# Substitutions in a minibinder against a DUF3431 protein

The target is a DUF3431 domain-containing protein from Desulfovibrionaceae.

Target sequence: MSDTVRVIIARYQEDISWADELGYAYTVYDKSDTPIQESVSLENIGRESHTYLAHIVREYDRLAPLNVFVQGWPFDHIDDQKKGSVGMLRSMIERSVDRHIPFKGFAWFKLKCDRLGRPHNLGNPENEGRWAGWGNDIPLGDIFEKLFDAKFPRNLVVRAPAGLFAVTDERIRTRPKAFYEYALSLIEADPTDRKNTGHAFERLWQHIFNGNTAWNRSNYEHS

Starting binder: SDEELYEFLQDLIMEVDEMTLEEIEELKAALERFKAENELSEDIRFIVDSLIATLRMVIYERQ

Folding the sequences together gives this model.
Amino acid sequence: MSDTVRVIIARYQEDISWADELGYAYTVYDKSDTPIQESVSLENIGRESHTYLAHIVREYDRLAPLNVFVQGWPFDHIDDQKKGSVGMLRSMIERSVDRHIPFKGFAWFKLKCDRLGRPHNLGNPENEGRWAGWGNDIPLGDIFEKLFDAKFPRNLVVRAPAGLFAVTDERIRTRPKAFYEYALSLIEADPTDRKNTGHAFERLWQHIFNGNTAWNRSNYEHS
Amino acid sequence: SDEELYEFLQDLIMEVDEMTLEEIEELKAALERFKAENELSEDIRFIVDSLIATLRMVIYERQ
């Protein structure tokens, strides 16, 4: 079993027996009332974004060289939103290791979004003001401005990893621990996800992990 | 304006999956020169760096 990869599983009640077939070390964060043996128990607040940030904060000084963040059942939407398998996930991890990829989504989507996360189909006015797939408004602009201390543009184009991605410890540490502690506090301020904070983070992982250090550090330096 | 430039640059992210590897590498090199040759506002530097990072990832994916 390679010690260069750690899979971080955000479990609620899913059957995670597939993880044993993957062939990599894994850590389970478990929000269920009946957590599985040897898991890390978390309060059932937020969504998988809460779990991912909790892991980064908890393990900041001892992150694996490559960290693979997954939900308890990642196979309904893998690669370009197709159903997948444990074998596909294993192959994607192997490719990230072999090609030294610092950040890669294993599922992804691409949208142009306003500050409420509503999609803008540039030629289709019927989609104006609506979240793709008929979801609730997303506090994309508010979370962006808080995280980066920068004005949200009129629109943001996202190439988002859909909550299933790999990132190196080196890439994570291009931002200080305080950045991730602040990000975690934003999710904890919406513990039932009633404001849809989790979907804002889903759209921002690419901006968080793109290696760009030009963004404002003042917000996370205050924590 | 900087706002128009910002939106233009981020809209290029919508186009990268349709570009050839040669076009991606040319765009990345042009952005790196643009960054090196100009004093950029914080917002423009942010999106230029974000686009360069995206292009690098697509280059990795296609090799």
């Amino acid at each position: 079993m390679s010690d260069t990869v750690r899979v971080i599983i955000a479990r609620y009640q899913e059957d995670i027996s597939w993880a044993d077939e993957l062939g990599y070390a894994y850590t389970v964060y478990d929000k269920s009332d009946t957590p599985i043996q040897e898991s890390v128990s978390l309060e059932n607040i937020g969504r998988e974004s809460h779990t991912y940030l909790a892991h980064i904060v908890r393990e900041y000084d001892r992150l694996a060289p490559l960290n693979v963040f997954v939900q308890g059942w990642p196979f309904d939407h893998i690669d370009d939103q197709k159903k997948g398998s444990v074998g596909m996930l294993r192959s994607m991890i192997e490719r990230s290791v072999d090609r030294h990829i610092p950040f890669k989504g294993f599922a992804w989507f691409k949208l142009k979004c306003d500050r409420l996360g509503r999609p803008h189909n540039l030629g289709n006015p019927e989609n104006e003001g609506r979240w793709a797939g008929w979801g609730n408004d997303i506090p994309l602009g508010d979370i962006f401005e808080k995280l980066f201390d920068a004005k949200f543009p009129r629109n943001l184009v996202v190439r988002a990893p859909a909550g299933l991605f790999a990132v190196t410890d080196e890439r994570i540490r291009t931002r200080p621990k305080a950045f991730y502690e602040y990000a975690l506090s934003l999710i904890e301020a919406d513990p039932t996800d009633r404001k849809n904070t989790g979907h804002a983070f889903e759209r921002l992982w690419q901006h968080i992990f793109n290696g760009n250090t030009a963004w404002n550090r003042s917000n996370y330096e205050h924590s | 304006s900087d706002e128009e430039l910002y939106e233009f640059l981020q809209d290029l992210i919508m186009e990268v999956d349709e570009m050839t590897l040669e076009e991606i590498e040319e765009l990345k090199a042009a952005l790196e020169r643009f960054k090196a040759e100009n004093e950029l506002s914080e917002d423009i530097r942010f999106i230029v760096d974000s686009l360069i990072a995206t292009l690098r990832m697509v280059i990795y994916e296609r090799q």

All structures and binding effects here are computed, so experiments might show something different.

## Candidate 1: Ser50→Tyr

Q: Binder Ser50, in helix 3, hydrogen-bonds to target Asn210. Is Ser50→Tyr predicted to be affinity-enhancing, affinity-reducing or neutral?

A: Affinity-enhancing in the prediction. Tyr50 rests against target Leu156, Val157, Gln206 and His207, and hydrogen-bonds to Gln206 and the Val157 backbone. The ring probably fills space that serine leaves empty while still offering a hydroxyl. This candidate becomes the reference, the design that new candidates are built on and compared with.

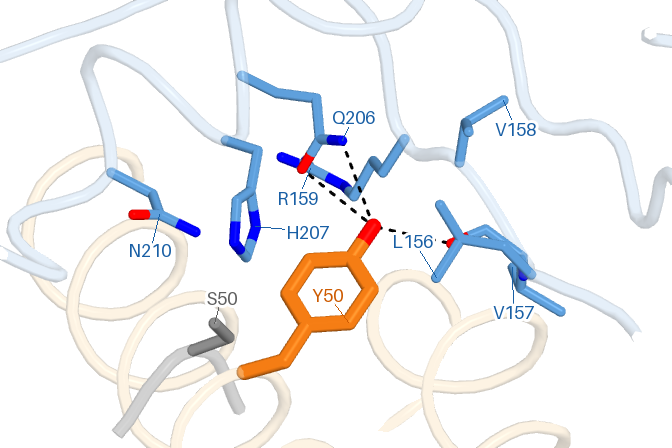
Ser50→Tyr, with the old side chain gray, the new one orange, and target residues including Leu156, Val157, Gln206 and His207 blue. Each close-up shows one of several predicted models, with close polar atoms joined by dashes; the description keeps to bonds found in a majority of the models.

## Candidate 2: Arg56→Gln

Q: Binder Arg56, in helix 3, only grazes target Asn210. Is predicted binding preserved, improved or reduced following Arg56→Gln?

A: Preserved, and the reference stays. Gln56 finds no lasting partner, suggesting that this position contributes little.

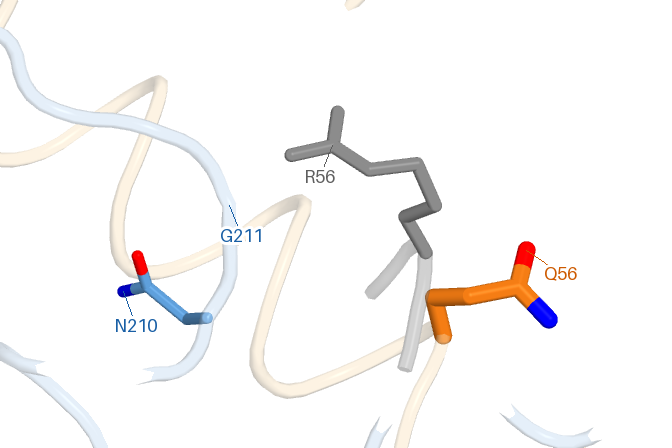
Arg56→Gln with target Asn210 and Gly211.

## Candidate 3: Asp11→Glu

Q: Binder Asp11, in helix 1, forms a salt bridge with target Lys112. Is the Asp11→Glu variant expected to hold on as well as before?

A: Yes, just as well in the model, and the reference is unchanged. Glu11 makes the same bridge, so either length of acid seems to serve.

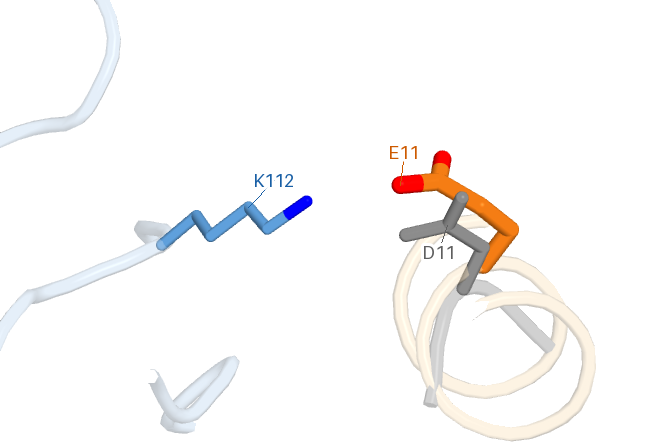
Asp11→Glu with target Lys112.

## Candidate 4: Asp17→Trp, Gln63→Asp

Q: Binder Asp17, in helix 1, touches target Trp108 and pairs with Lys110 and Arg159. The binder's terminal Gln63 contacts target Arg99. Do Asp17→Trp and Gln63→Asp strengthen the predicted hold?

A: No, predicted binding gets far weaker, and the binder cannot be placed reliably. Replacing an acid between two positive side chains with a bulky ring is a plausible cause, though neither substitution is tested alone.

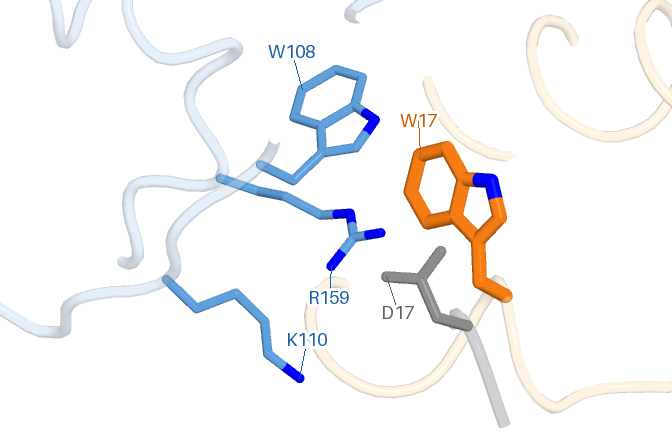
Asp17→Trp with target Trp108, Lys110 and Arg159.

## Candidate 5: Ile13→Leu, Met57→Asn

Q: Binder Ile13 (helix 1) lies against target Val157, and binder Met57 (helix 3) against target Phe103. Do Ile13→Leu and Met57→Asn make the modelled binder stickier?

A: Yes, it is predicted to be stickier, and both substitutions enter the reference. Leu13 still meets Val157, and its backbone hydrogen-bonds to target Arg159. Asn57 hydrogen-bonds to target Arg171, suggesting that a small amide suits this partly polar spot. Either change could account for the gain.

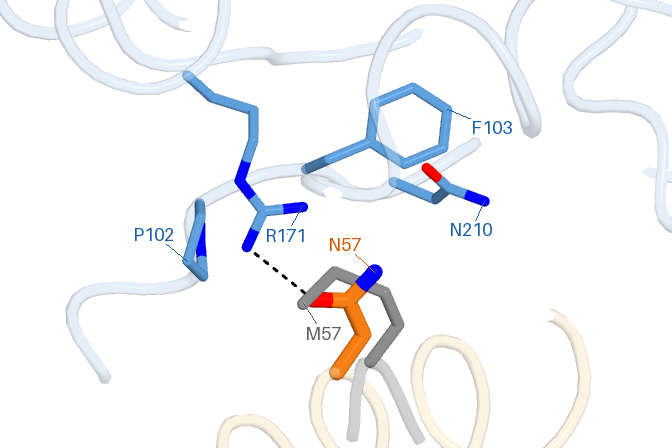
Met57→Asn with target Phe103, Arg171 and Asn210.

## Candidate 6: Leu13→Gln, Asn57→Phe

Q: Binder Leu13 contacts target Val157 and Arg159, while binder Asn57 bonds to target Arg171. Are Leu13→Gln and Asn57→Phe together predicted to enhance affinity, reduce it or be neutral?

A: They reduce predicted affinity greatly. Gln13 stays on Val157 without the Arg159 bond, and Phe57 trades Arg171 for target Phe103 and Asn210. The new packing probably cannot repay the lost hydrogen bonds, and glutamine may suit a nonpolar neighbour poorly.

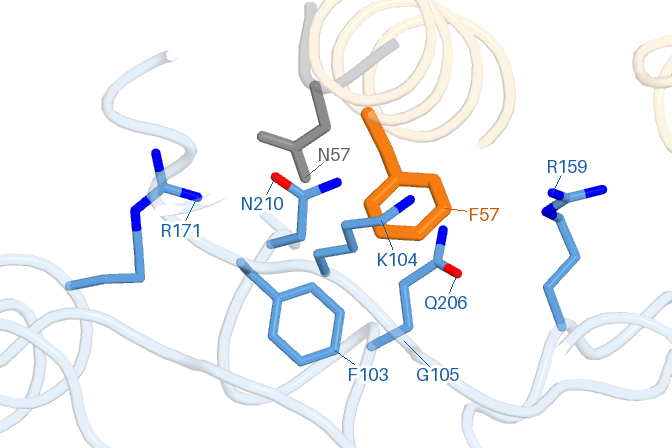
Asn57→Phe with target Phe103, Arg171 and Asn210.

## Candidate 7: Glu42→Trp, Thr54→Phe, Arg62→Glu

Q: In binder helix 3, Thr54 leans on target Arg159, while Glu42 and Arg62 just brush target Lys151 and Arg99, respectively. Is computed binding preserved, improved or reduced following Glu42→Trp, Thr54→Phe and Arg62→Glu?

A: Reduced. Trp42 covers target Ala150 and Lys151, Phe54 meets target Lys110 and Arg159, and Glu62 remains peripheral. Binder Asp17 loses its bridge to Arg159, so the added bulk may disturb useful polar contacts.

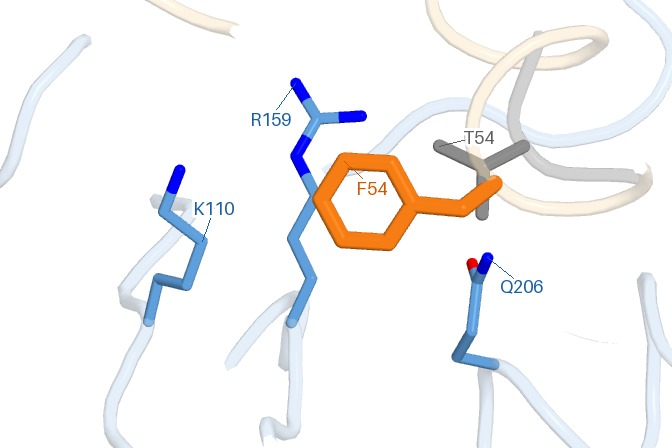
Thr54→Phe with target Lys110, Arg159 and Gln206.

## Candidate 8: Glu7→Lys, Asn57→Gly, Gln63→Phe

Q: Binder Glu7, in helix 1, pairs with target Lys112 and hydrogen-bonds to Asn155. Binder Asn57 and Gln63 bond to target Arg171 and Arg99, respectively. With Glu7→Lys, Asn57→Gly and Gln63→Phe, is the binder expected to hold on as well?

A: No, its predicted hold is far poorer. Phe63 contacts target Arg95 and Arg99, but Lys7 and Gly57 have no stable partners. Likely costs are a positive charge near Lys112 and the missing amide at position 57.

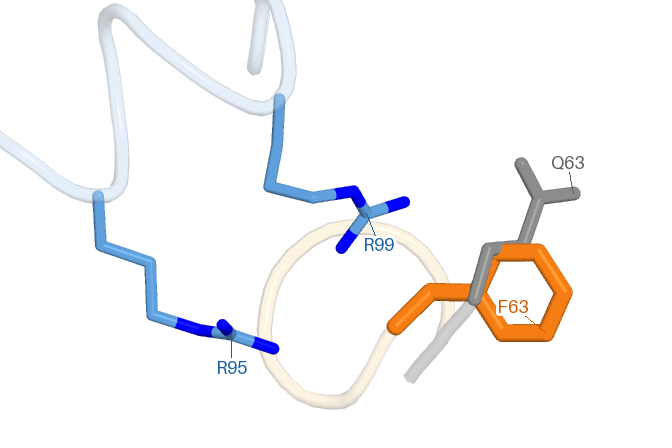
Gln63→Phe with target Arg95 and Arg99.

## Candidate 9: Glu7→Thr, Gln10→Leu, Tyr50→Met

Q: Binder Glu7 pairs with target Lys112, while binder Gln10 (helix 1) and Tyr50 hydrogen-bond to the target backbone around Val157. Do Glu7→Thr, Gln10→Leu and Tyr50→Met strengthen modelled binding?

A: No, modelled binding gets much weaker, and the binder shifts. Thr7 disengages, Leu10 touches target Leu156 and Val157, and Met50 keeps only target His207. Leucine and methionine cannot reproduce those hydrogen bonds, which probably contributes.

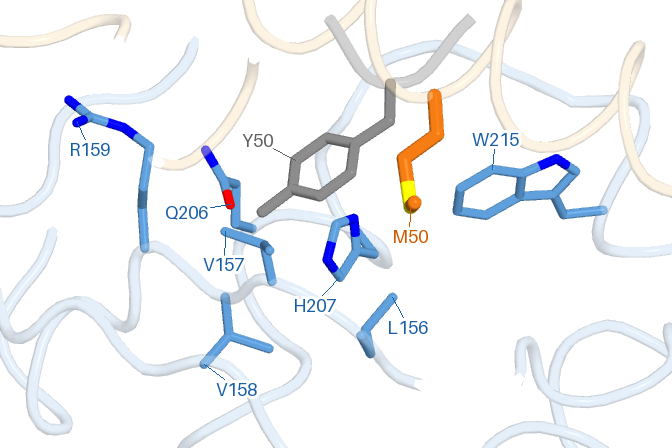
Tyr50→Met with target Leu156, Val157, Gln206 and His207.

## Candidate 10: Gln10→Lys, Phe46→Ala, Tyr60→Asp

Q: Binder Gln10 bonds to target Asn155 and Val157. In binder helix 3, Phe46 nestles among target Phe144, Pro153, Leu156, His207 and Trp215, and Tyr60 covers target Ile101 and Pro102. Do Gln10→Lys, Phe46→Ala and Tyr60→Asp make the modelled binder stickier?

A: No, it is predicted to be far less sticky, with no dependable bound arrangement. Losing Gln10's hydrogen bonds, the aromatic packing or both could be responsible.

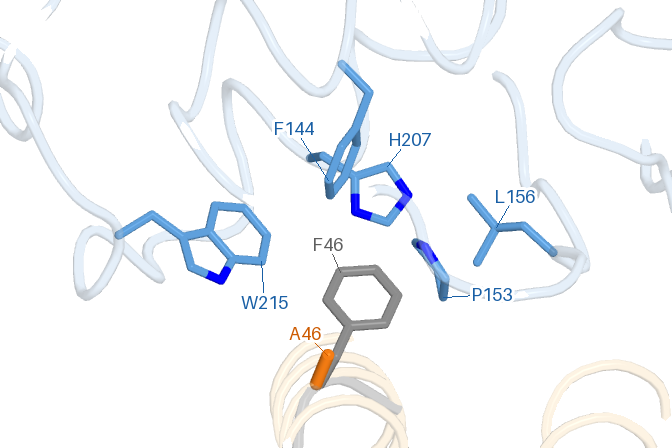
Phe46→Ala, overlaid on the reference's pose, with target Phe144, Pro153 and Trp215.

## Candidate 11: Leu13→Pro, Val16→Leu

Q: In binder helix 1, Leu13 contacts target Val157 and Arg159, and Val16 hardly reaches the latter. Is Leu13→Pro with Val16→Leu computed to be affinity-enhancing, affinity-reducing or neutral?

A: Strongly affinity-reducing in the model. Pro13 still touches Val157, but Leu16 has no steady partner, and binder Tyr6, Glu7 and Gln10 each lose a polar contact. Proline probably distorts the helix that aligns them.

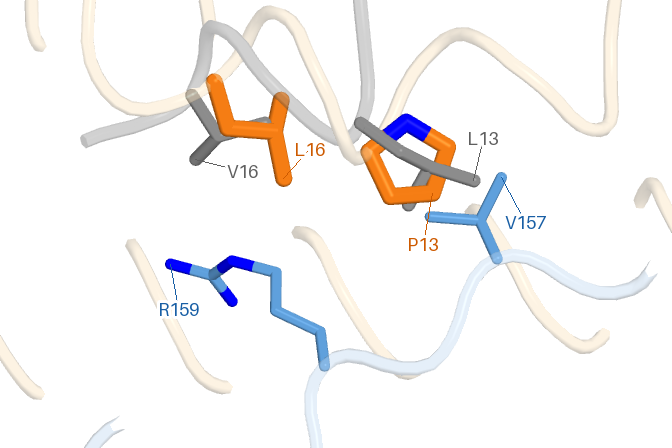
Leu13→Pro and Val16→Leu with target Val157 and Arg159.

## Candidate 12: Asp17→Trp, Tyr50→Ser, Glu61→Met

Q: Binder Asp17 bridges target Lys110 and Arg159, binder Tyr50 lies against target Leu156, Gln206 and His207, and binder Glu61 (helix 3) pairs with target Lys104. Is predicted binding preserved, improved or reduced following Asp17→Trp, Tyr50→Ser and Glu61→Met?

A: Greatly reduced, leaving the complex too uncertain to read contacts from. Removing both acids while undoing the helpful tyrosine probably strips away too much of the interface.

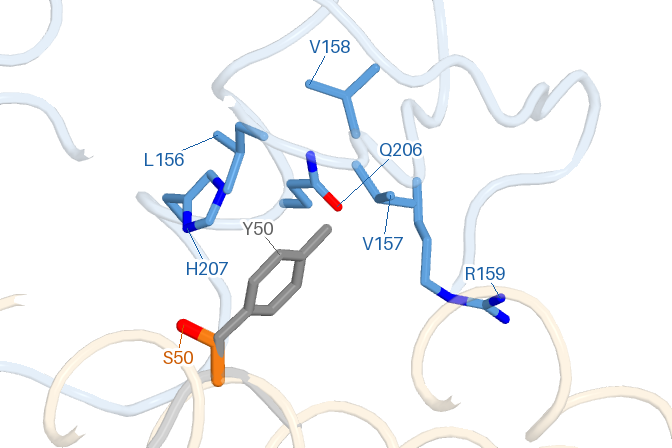
Tyr50→Ser, overlaid on the reference's pose, with target Leu156, Gln206 and His207.

## Candidate 13: Val16→Ile, Phe46→Ala, Tyr60→Glu

Q: Binder Val16 skims target Arg159, binder Phe46 sits between target Phe144 and Trp215, and binder Tyr60 covers target Ile101 and Pro102. With Val16→Ile, Phe46→Ala and Tyr60→Glu, does the modelled binder still hold on as well?

A: Yes, about as well by prediction, so the reference stays. Ala46 keeps only Trp215, and Ile16 and Glu60 make marginal contact. Both rings appear dispensable, which points to Gln10→Lys as the likeliest problem in candidate 10.

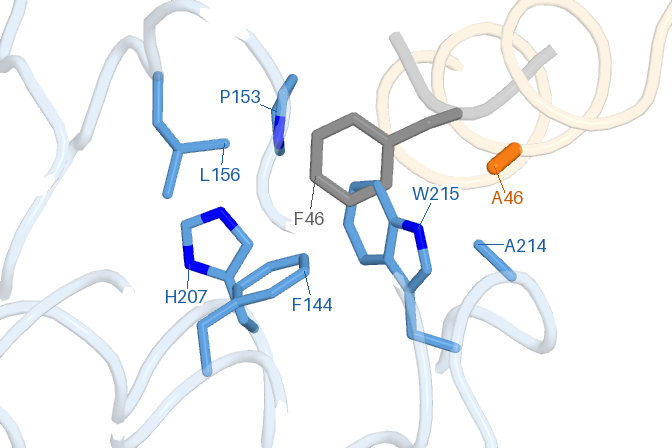
Phe46→Ala with target Phe144, Leu156 and Trp215.

## Candidate 14: Glu3→Tyr, Glu7→His, Arg62→Gln

Q: Binder Glu3 (helix 1) and Arg62 scarcely reach target Arg154 and Arg99, respectively, whereas binder Glu7 engages target Lys112 and Asn155. Do Glu3→Tyr, Glu7→His and Arg62→Gln strengthen the computed hold?

A: No, computed binding gets far weaker. Tyr3 and Gln62 remain on the fringe, and His7 offers Lys112 only a hydrogen bond. The lost charge pairing is the most plausible explanation.

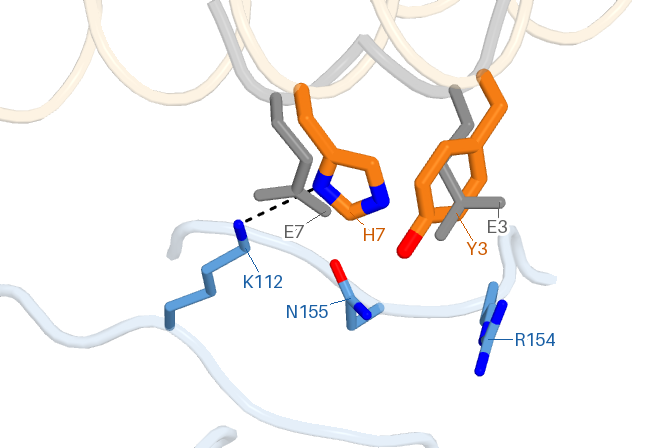
Glu7→His and Glu3→Tyr with target Lys112, Arg154 and Asn155.

## Candidate 15: Glu7→Lys, Asn57→Ser

Q: Binder Glu7 and Asn57 engage target Lys112 and Arg171, respectively. Are Glu7→Lys and Asn57→Ser expected to make the binder stickier?

A: No, far less sticky in the prediction. Neither new residue keeps a stable target contact. Lys112 probably repels the lysine, and serine may be too short to reach Arg171.

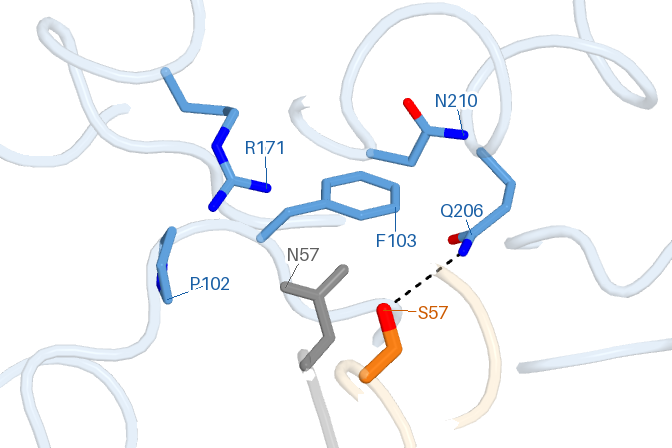
Asn57→Ser with target Phe103, Arg171 and Asn210.

## Candidate 16: Tyr6→Phe, Phe46→Ala, Thr54→Tyr

Q: Binder Tyr6 (helix 1) contacts target Pro153 and Asn155, binder Phe46 occupies the patch around target Trp215, and binder Thr54 touches target Arg159. Are Tyr6→Phe, Phe46→Ala and Thr54→Tyr together predicted to be affinity-enhancing, affinity-reducing or neutral?

A: Affinity-enhancing in the model, and all three join the reference. Phe6 meets target Pro153 and Trp215, Ala46 keeps Trp215, and Tyr54 lies against target Gln206. Binder Tyr50 leaves target Leu156 and gains Asn210. Shrinking residue 46 may let neighbouring rings settle differently, but no single substitution can take the credit.

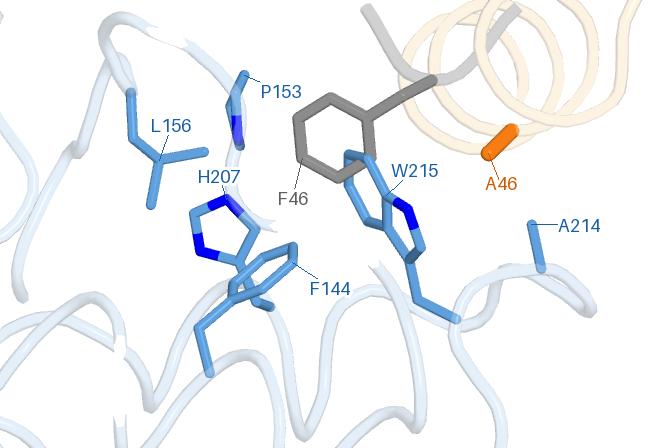
Phe46→Ala with target Pro153, His207 and Trp215.

## The resulting design

Candidate 16 is the best overall, with far better predicted binding than the start and a confidently modelled interface. It carries Tyr6→Phe, Ile13→Leu, Phe46→Ala, Ser50→Tyr, Thr54→Tyr and Met57→Asn.

Final binder: SDEELFEFLQDLLMEVDEMTLEEIEELKAALERFKAENELSEDIRAIVDYLIAYLRNVIYERQ

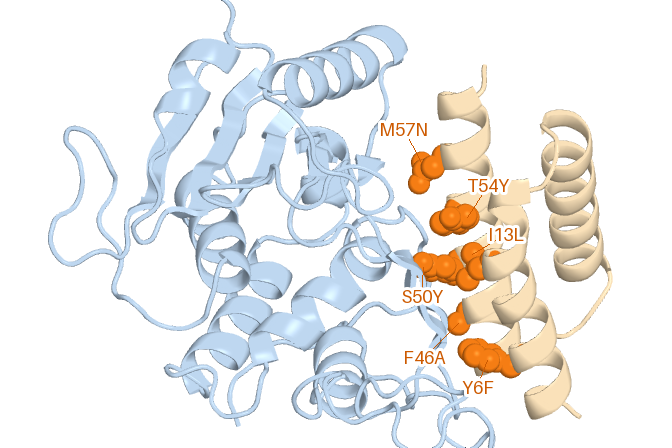
The final complex, with the target pale blue, the binder pale orange and side chains that differ from the start as orange spheres.

## What this target wants

On binder helix 1, the predictions favor acids facing the target's positive charges: Glu7 and either Asp11 or Glu11 toward target Lys112, and Asp17 toward target Lys110 and Arg159. Between these, the amide of binder Gln10 bonds to the target backbone, and nonpolar binder Leu13 and Met14 cover target Val157.

On binder helix 3, they favor Tyr50 near target His207, the only gain shown by a lone substitution. The best design also places the small amide of Asn57 at target Arg171 and the acid of Glu61 at target Lys104. Binder Phe6, Ala46 and Tyr54 are favored as a set, while positions 56 and 60 appear more tolerant.

The predictions disfavor combinations that remove the binder's acid at 7 or 17, replace Gln10 or Asn57, shrink Tyr50, or put proline or glutamine at 13. Added aromatic bulk does not appear to pay when salt bridges and hydrogen bonds at these positions are lost with it.